Interviewer: How does an antibody grip a patch where acidic and basic side chains sit among leucines and prolines? It has to pair charges and cover nonpolar surface in the same small space. Our target is a DUF4936 family protein from a Betaproteobacteria bacterium: MNYYVYYKLDPERLGELRPAIEALFKAVEREFGVRGRWMRRRDDPATYMEVYEGIADEAAFEAMLGREGAKLGLPRKVERFVSA

The starting antibody Fv is: VH: QVQLQESGGGLVQPRGSLKLSCAASGFTFSDSYFNWVRQAPGKGLEWVARIENKVFSYATYYADSVRDRFTISRDDSQSMLYLQMNNLKTEDTGIYYCVRGLTWSFIRYWGQGTTLTVSS VL: DIQLTQSPSSLAVSAGEKVTMNCKSSQNLLDPFSDVDLLAWYRQKPGQSPKLLIYWAYYRRSGVPDRFTGSGSGTDFTLTISSVQAEDLAVYYCKQHYGNPTFGGGTKLEIK

Predicted structure:
């Protein structure tokens, strides 16, 4: 399963938020073997996306995403995609 | 109707102490992080201190010019931001603004300012 | 702390003229993780609090007219107003957020 997590971010907060995002990526890689990517929308630079592709244990990952995401205090949206 | 009202400014002698307050209303205080920014008479803006919300463990940050003399704090139950200023110097003279920020918004809300004068 | 030096300290122009002002940083403001420069431009009109115009050196805040353009990278940054209007009378500040925030000394724009 592929997960795409996006939200708005104040661009001046990037330095403060980056360590928390990096810690989340490390936790996901440790527990699920998937390397996350942090992306910014080209035409709306206030929109950010976390990308997690190839997740096998969906229930465990979604539970972790909910717990760790709540710690960020951001209104995050989650989309799930499979290969066409 | 975001409102930020600073108070507690006044005339203080060098090495004195003073505590500024910022009363906030019209928004969810606990979601916000806050800064103090000052402006000396006829001069530019100077960032003074920041306090984070609970998400960032209420972490505090200070400009080098005020480190170890100033303490920023917040009371989320009363929607109040504070700046305790000790060992005041004449260069601390200026208008002090409380500034509200959110992690997910570019919008900054500034108070009207309170004036501190440090003079012998 | 990171120092920002703005130039000129003041200038006066006629309405419709192009204005350029500069901000120089004591360190490189490029964040290698995000690949953006952590430099913003603020406008403070007389008797008002500062308002954000440009973030990440280039990006206009929503509602800011397109006559305002940010440029530059690394240590050298420029704010350009392509056709100055009377309402642009203000002091303009650059601000960095690479470390603890700091402001430049400001550029005062007057309209003749």
């Amino acid at each position: 399963m592929n997960y795409y997590v996006y939200y708005k971010l104040d661009p001046e907060r990037l330095g403060e938020l980056r360590p928390a995002i990096e810690a989340l990526f490390k936790a996901v890689e440790r527990e699920f073997g998937v390397r996350g990517r942090w992306m910014r929308r080209r035409d709306d630079p206030a929109t950010y996306m976390e990308v997690y592709e190839g997740i096998a244990d969906e229930a465990a990952f979604e539970a972790m995403l909910g717990r760790e995401g709540a710690k960020l205090g951001l209104p995050r949206k989650v989309e799930r995609f499979v290969s066409a | 109707q975001v409102q930020l009202q600073e108070s507690g400014g006044g005339l203080v002698q060098p090495r004195g102490s003073l505590k500024l307050s910022c009363a906030a209303s019209g928004f969810t205080f606990s979601d916000s992080y806050f800064n103090w920014v000052r402006q000396a008479p006829g001069k530019g803006l100077e960032w003074v201190a920041r306090i984070e919300n609970k998400v960032f463990s209420y972490a505090t940050y200070y400009a080098d010019s005020v480190r170890d003399r100033f303490t920023i704090s917040r009371d989320d139950s009363q929607s109040m931001l504070y700046l305790q200023m000790n060992n005041l110097k004449t260069e601390d003279t200026g208008i002090y603004y409380c500034v509200r920020g959110l992690t997910w918004s570019f919008i900054r809300y500034w108070g009207q300012g309170t004036t501190l004068t440090v003079s012998s | 702390d990171i120092q920002l030096t703005q130039s000129p300290s003041s200038l006066a122009v006629s309405a419709g003229e192009k204005v350029t002002m500069n901000c120089k940083s004591s360190q490189n403001l490029l964040d290698p993780f995000s690949d953006v420069d952590l430099l913003a431009w603020y406008r403070q009109k007389p008797g008002q609090s500062p308002k954000l115009l440009i973030y990440w050196a280039y990006y206009r805040r929503s509602g800011v007219p397109d006559r305002f353009t940010g440029s530059g990278s690394g240590t050298d940054f420029t704010l350009t107003i392509s056709s100055v209007q009377a309402e642009d009378l203000a002091v303009y500040y650059c601000k960095q957020h690479y470390g603890n925030p700091t402001f430049g000394g400001g550029t005062k724009l007057e309209i003749k």

Designer: Every structure and binding effect here, however plausible, is computed rather than measured. H: and L: mark the binder's heavy and light chains, target residues have no prefix, and numbering runs sequentially along each chain. Each trial modifies the incumbent, the best design so far.

Interviewer: Take H:Y33F with L:Y59R. In CDR-H1, H:Y33 hydrogen-bonds to D10 and lies against R13, while L:Y59 in CDR-L2 rests on P45. What happens?

Designer: The pair ranks lower than the start, which stays. No reliable pose emerges, so the cost could lie in the missing hydroxyl, the loss of a ring against proline, or both.

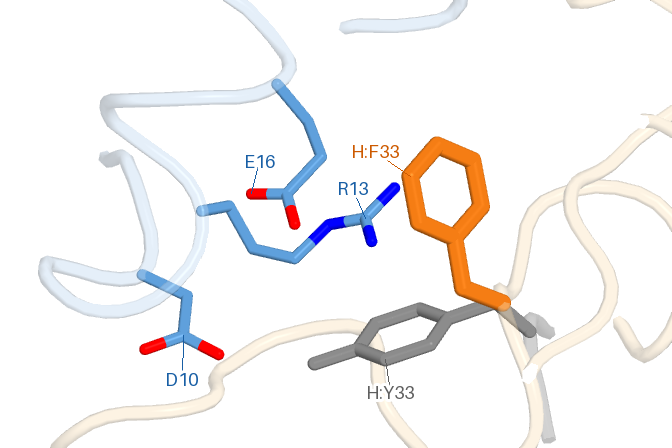
H:Y33F overlaid on the earlier pose near D10, R13 and E16, with the old side chain gray, the new one orange and target residues blue. Throughout, dashed lines are the polar contacts of just the one model drawn; only those that persist from model to model count as bonds in the text.

Interviewer: What about H:T103N in CDR-H3? The threonine touches R13 and L74, and its backbone hydrogen-bonds to that of D10.

Designer: It comes out ahead in the prediction and is carried forward. Asparagine keeps the backbone bond, adds a hydrogen bond to R13 and meets L17 instead of L74. Its amide probably makes a better partner for the arginine.

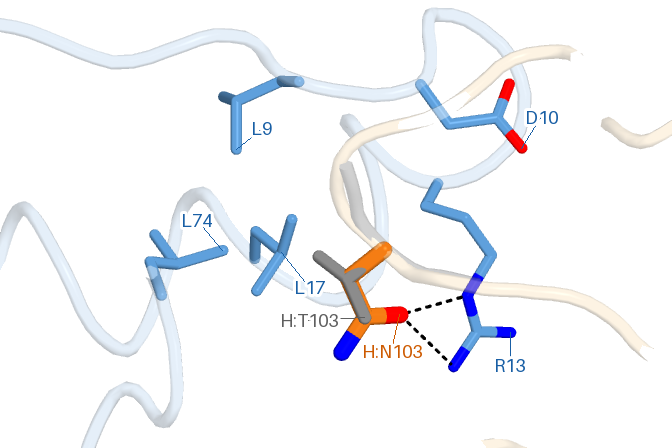
H:T103N with L9, D10, R13, L17 and L74.

Interviewer: H:E52K and L:K95H alter salt bridges, from CDR-H2 to R13 and from CDR-L3 to E12 respectively. How do they fare?

Designer: They rank far lower, without a dependable pose. Lysine would face a like charge at R13, and a mostly neutral histidine would compensate E12 poorly. Either could be responsible.

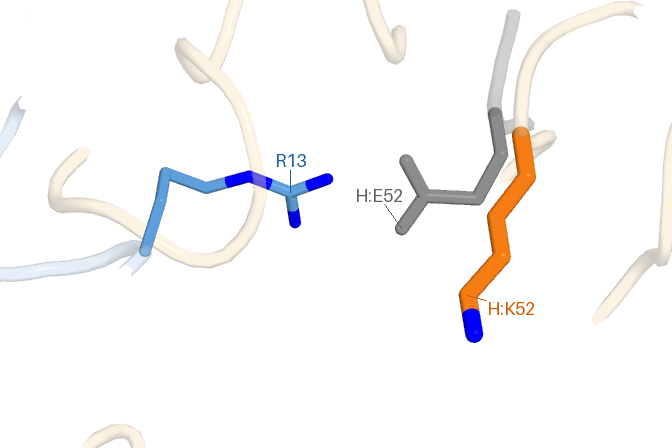
H:E52K overlaid on the earlier pose beside R13.

Interviewer: H:L102 in CDR-H3 only grazes D10 and R13. What does H:L102F do?

Designer: It is computed to be unfavorable. The binding geometry is uncertain, and the leucine's faint contacts don't explain the loss.

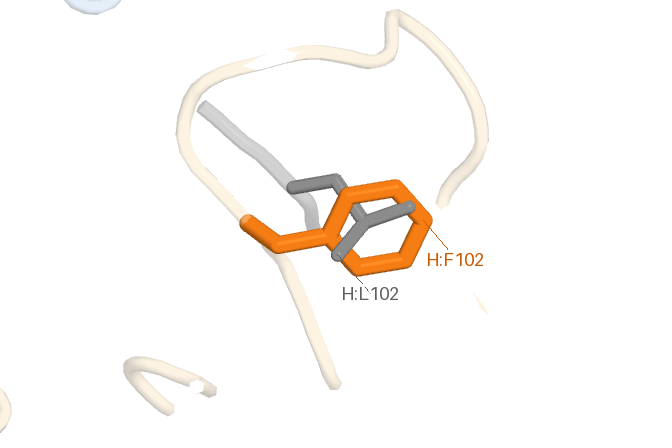
H:L102F, with no target residue close enough to draw.

Interviewer: Consider H:L102D, H:W104D and L:H97Q together. Near that leucine, H:W104 covers L74 and P75, while L:H97 in CDR-L3 leans on E12.

Designer: The calculation strongly disfavors the set and settles on no clear pose. Aspartate is a poor cover for nonpolar surface, and extra acids near D10 may be repelled, but the individual effects can't be separated.

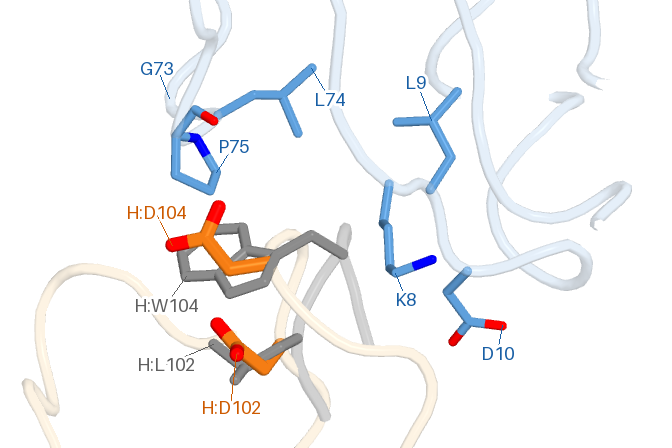
H:W104D and H:L102D overlaid on the earlier pose near D10, L74 and P75.

Interviewer: And L:H97I alone, changing that neighbor of E12?

Designer: It comes out behind in the prediction. With no trustworthy structure, I can only suggest that a branched side chain fits there less well than a flat ring.

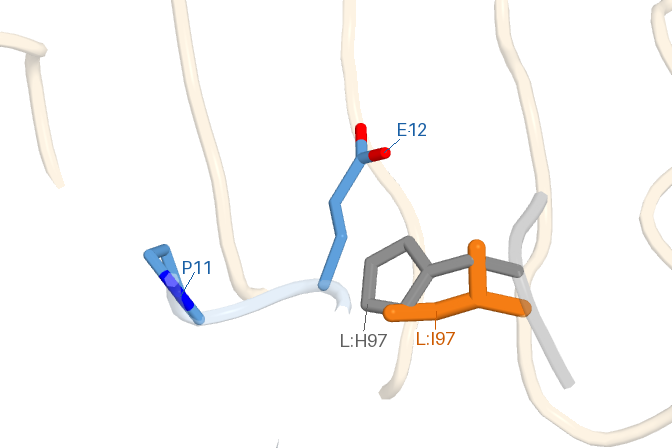
L:H97I with P11 and E12.

Interviewer: Now H:Y33E, H:L102E and L:K95R. In the incumbent, the tyrosine lies against R13, the leucine skims D10 and R13, and the lysine pairs with E12.

Designer: This combination is expected to reduce affinity sharply, and its contacts are unresolved. The glutamates might repel D10, and arginine, though still positive, might not fit where lysine does.

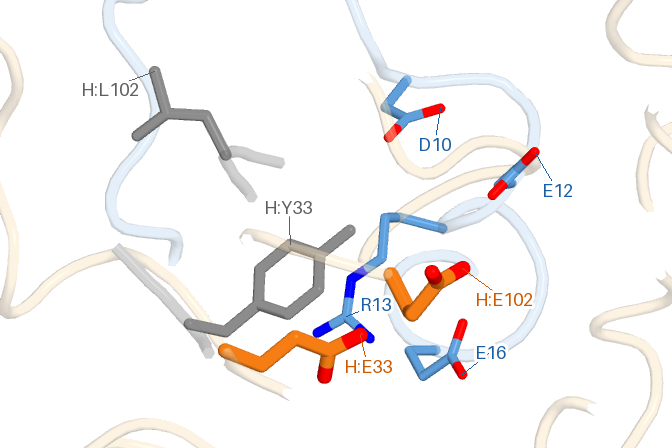
H:Y33E and H:L102E overlaid on the earlier pose near D10, E12, R13 and E16.

Interviewer: H:R108 in CDR-H3 forms salt bridges with both D10 and E12. How does H:R108K compare?

Designer: It ranks higher and joins H:T103N in the incumbent. Lysine retains only the bridge to D10, so the contacts don't account for the gain. Perhaps its smaller charged group fits more easily.

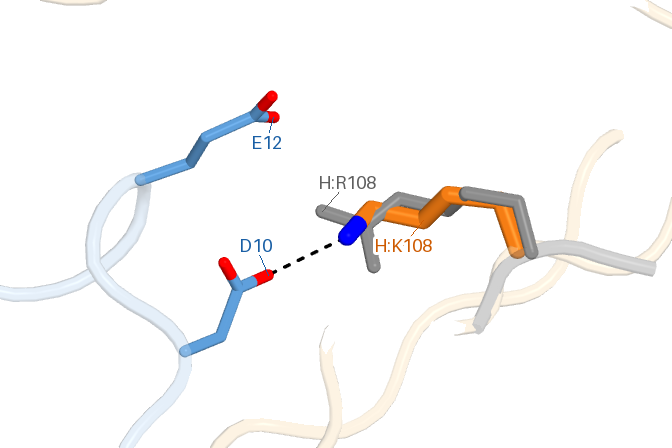
H:R108K with D10 and E12.

Interviewer: The framework residue L:Y55 sits against P11 and P45. What comes of L:Y55R?

Designer: It falls far behind in the prediction and cannot be placed with confidence. Prolines often stack well on aromatic rings, and a flexible, charged arginine is probably a poor replacement for that surface.

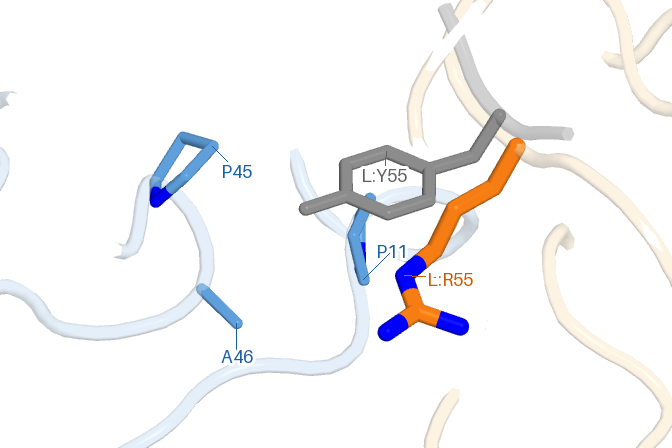
L:Y55R overlaid on the earlier pose near P11, P45 and A46.

Interviewer: In CDR-L1, take L:F33R with L:L38Y. The phenylalanine touches R18, and the leucine has no consistent target contact.

Designer: The calculation favors the pair, and both are kept. L:R33 still lies along R18 and reaches E22 for a salt bridge, while L:Y38 meets L14 and G15. Hydrogen bonds also appear from L:S34 to R18 and from L:H97 to the E12 backbone. Broader coverage of the helix plausibly helps, though neither mutation can be credited alone.

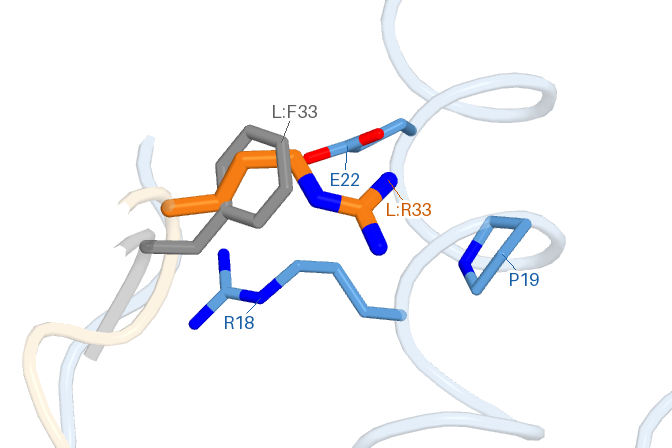
L:F33R with R18, P19 and E22.

Interviewer: What about H:N103P, L:S34D and L:H97F? All replace hydrogen-bonding residues: the asparagine bonds to D10 and R13, the serine to R18, and the histidine to the E12 backbone.

Designer: Together they are computed to be highly unfavorable. Proline keeps the D10 backbone bond but loses the bond to R13. L:D34 gains a salt bridge to R18 and a backbone hydrogen bond with R40, and L:F97 touches P11 and E12. Elsewhere, H:W104 loses L74, L:Y55 loses P11, and H:E52 nears the like-charged E16. Those shifts may outweigh the additions.

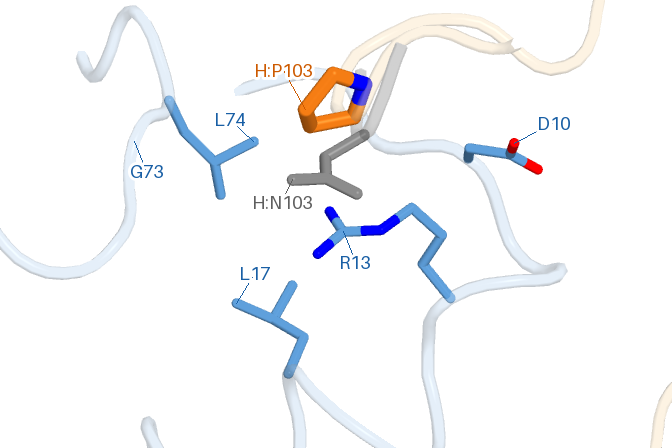
H:N103P with D10, R13, L17, G73 and L74.

Interviewer: Suppose L:S34D comes alone, replacing the serine bonded to R18.

Designer: It ranks far lower too. The aspartate bridges to R18, touches L14 and makes the backbone hydrogen bond with R40. These attractive-looking contacts leave the result unexplained.

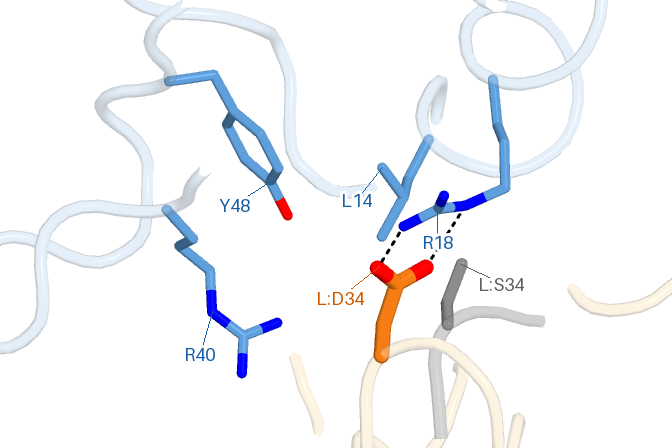
L:S34D with L14, R18, R40 and Y48.

Interviewer: Next are H:E52G, H:L102F and L:A40K. The glutamate pairs with R13, the leucine brushes D10, and the CDR-L1 alanine just reaches E12.

Designer: They are expected to reduce affinity greatly, and no convincing pose results. Glycine gives up the salt bridge, lysine may crowd the alanine's space, and H:L102F is already disfavored alone in an earlier incumbent.

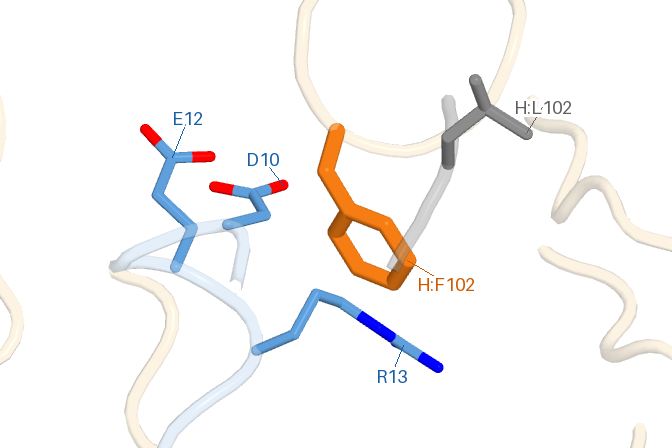
H:L102F overlaid on the earlier pose near D10, E12 and R13.

Interviewer: How about L:S34D, L:D35N and L:H97F? The serine bonds to R18 and the histidine to the E12 backbone, while L:D35 has no lasting target contact.

Designer: This set comes out ahead in the prediction and becomes the incumbent. L:D34 bridges to R18 and touches L14, L:F97 rests on E12 without the hydrogen bond, and L:N35 still has no steady partner. Since L:S34D fares badly in both trials that retain L:D35, neutralizing that neighbor may let the loop accept a new acid. That is an inference, as neither L:D35N nor L:H97F is tested alone.

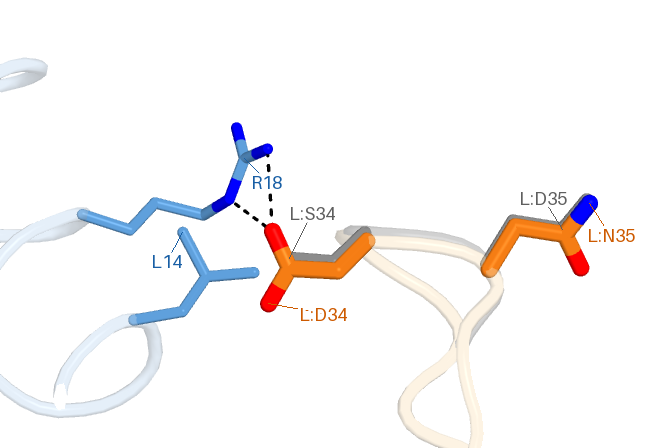
L:S34D and L:D35N with L14 and R18.

Interviewer: Take H:F106P with L:Y59I. The CDR-H3 phenylalanine now only skims D10 and P11, and the tyrosine still rests on P45.

Designer: The pair is heavily disfavored by the calculation, with no secure pose. Proline might distort the heavy-chain loop, and isoleucine removes the aromatic face against P45.

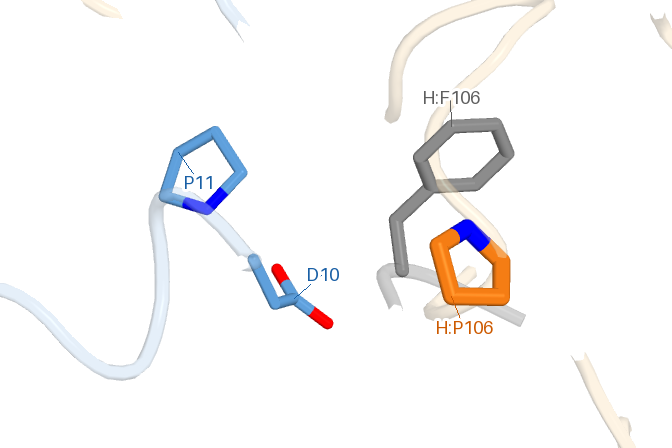
H:F106P with D10 and P11.

Interviewer: What of H:N103P, L:A57G and L:Y58S? The asparagine bonds to D10 and R13, while neither CDR-L2 residue contacts the target consistently.

Designer: They rank much lower. Proline holds the D10 backbone bond but loses R13, and the new light-chain residues remain without steady partners. L:Y38 gains a bond to the G15 backbone, but H:V55 loses L72 and H:F56 loses E16. The missing R13 bond is one suspect, and a looser CDR-L2 another.

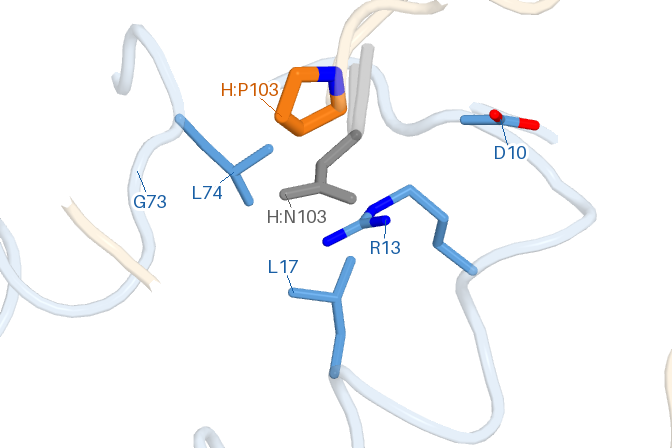
H:N103P amid D10, R13, L17, G73 and L74.

Interviewer: And H:N103P by itself, with the same bonds to D10 and R13 at stake?

Designer: It comes out far behind in the prediction, so this mutation suffices for a large loss. The D10 bond survives, but proline merely touches R13, and L:R33 ends up near the like charge of R18. Losing the R13 hydrogen bond and constraining the backbone are plausible causes.

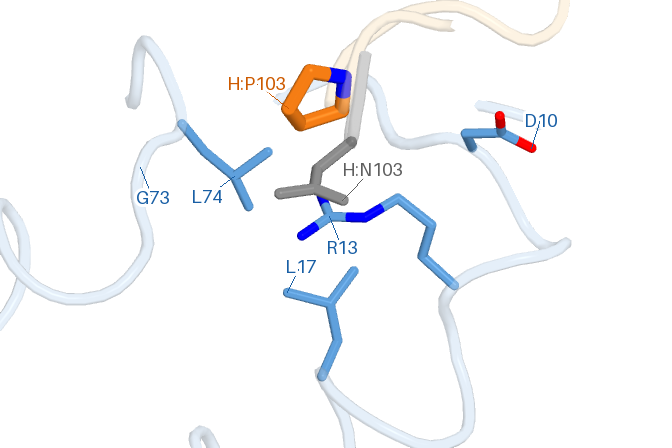
H:N103P shown with D10, R13, L17, G73 and L74.

Interviewer: Consider H:L102F, L:W56L and L:F97L. The leucine grazes D10 and the phenylalanine touches E12. In CDR-L2, L:W56 bonds to the P11 backbone and nestles among P11, L14, R40 and Y48.

Designer: The set is computed to be very unfavorable, and its placement is uncertain. Leucine can supply neither the indole's hydrogen bond nor its broad surface, which probably matters, although the other mutations may contribute.

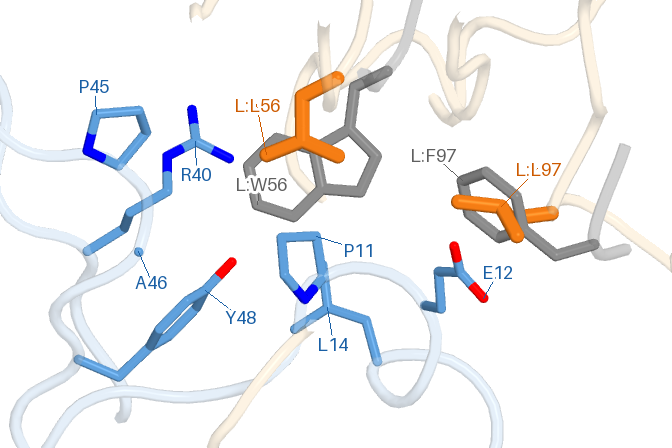
L:W56L and L:F97L with target residues including P11, E12, L14, R40 and Y48.

Interviewer: Which design stands highest overall?

Designer: The one carrying H:T103N, H:R108K, L:F33R, L:S34D, L:D35N, L:L38Y and L:H97F. It ranks far higher than the start, with moderate confidence in its predicted interface. Its sequence is: VH: QVQLQESGGGLVQPRGSLKLSCAASGFTFSDSYFNWVRQAPGKGLEWVARIENKVFSYATYYADSVRDRFTISRDDSQSMLYLQMNNLKTEDTGIYYCVRGLNWSFIKYWGQGTTLTVSS VL: DIQLTQSPSSLAVSAGEKVTMNCKSSQNLLDPRDNVDYLAWYRQKPGQSPKLLIYWAYYRRSGVPDRFTGSGSGTDFTLTISSVQAEDLAVYYCKQFYGNPTFGGGTKLEIK

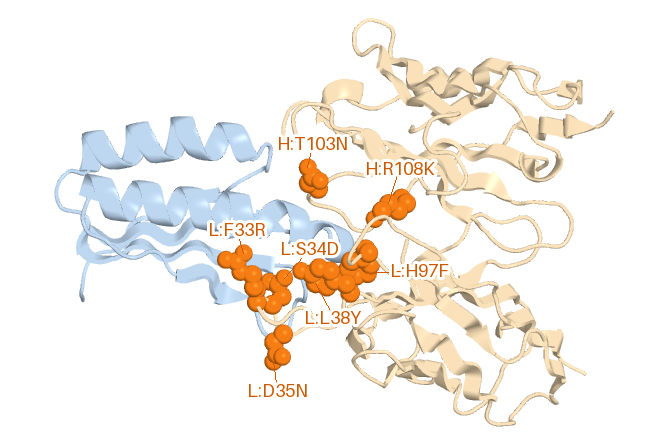
The final complex, with the target pale blue, the binder pale orange and side chains that differ from the start as orange spheres.

Interviewer: So what does this target want from a binder?

Designer: The predictions favor well-fitted partners for its charges. D10 takes lysine at H:108 and hydrogen bonds from H:Y33 and the H:103 backbone. R13 takes an acid at H:52 and an amide at H:103, E12 pairs with L:K95 and L:Y42, and E16 with H:R50. Farther along, arginine at L:33 meets E22, and aspartate at L:34 meets R18, though that acid is favored only in the combination with neutral L:N35 and L:F97.

Around those charges, the models favor aromatic surfaces: H:W104 over L74 and P75, L:Y55 and L:W56 around P11, L:Y59 on P45, L:Y38 on G15, and a ring at L:97 against E12. Much of that evidence comes from grouped mutations. The clearest things to avoid, each disfavored alone, are proline at H:103, phenylalanine at H:102, arginine at L:55, isoleucine at L:97, and aspartate at L:34 with its surroundings unchanged, even though it makes a new salt bridge in the model.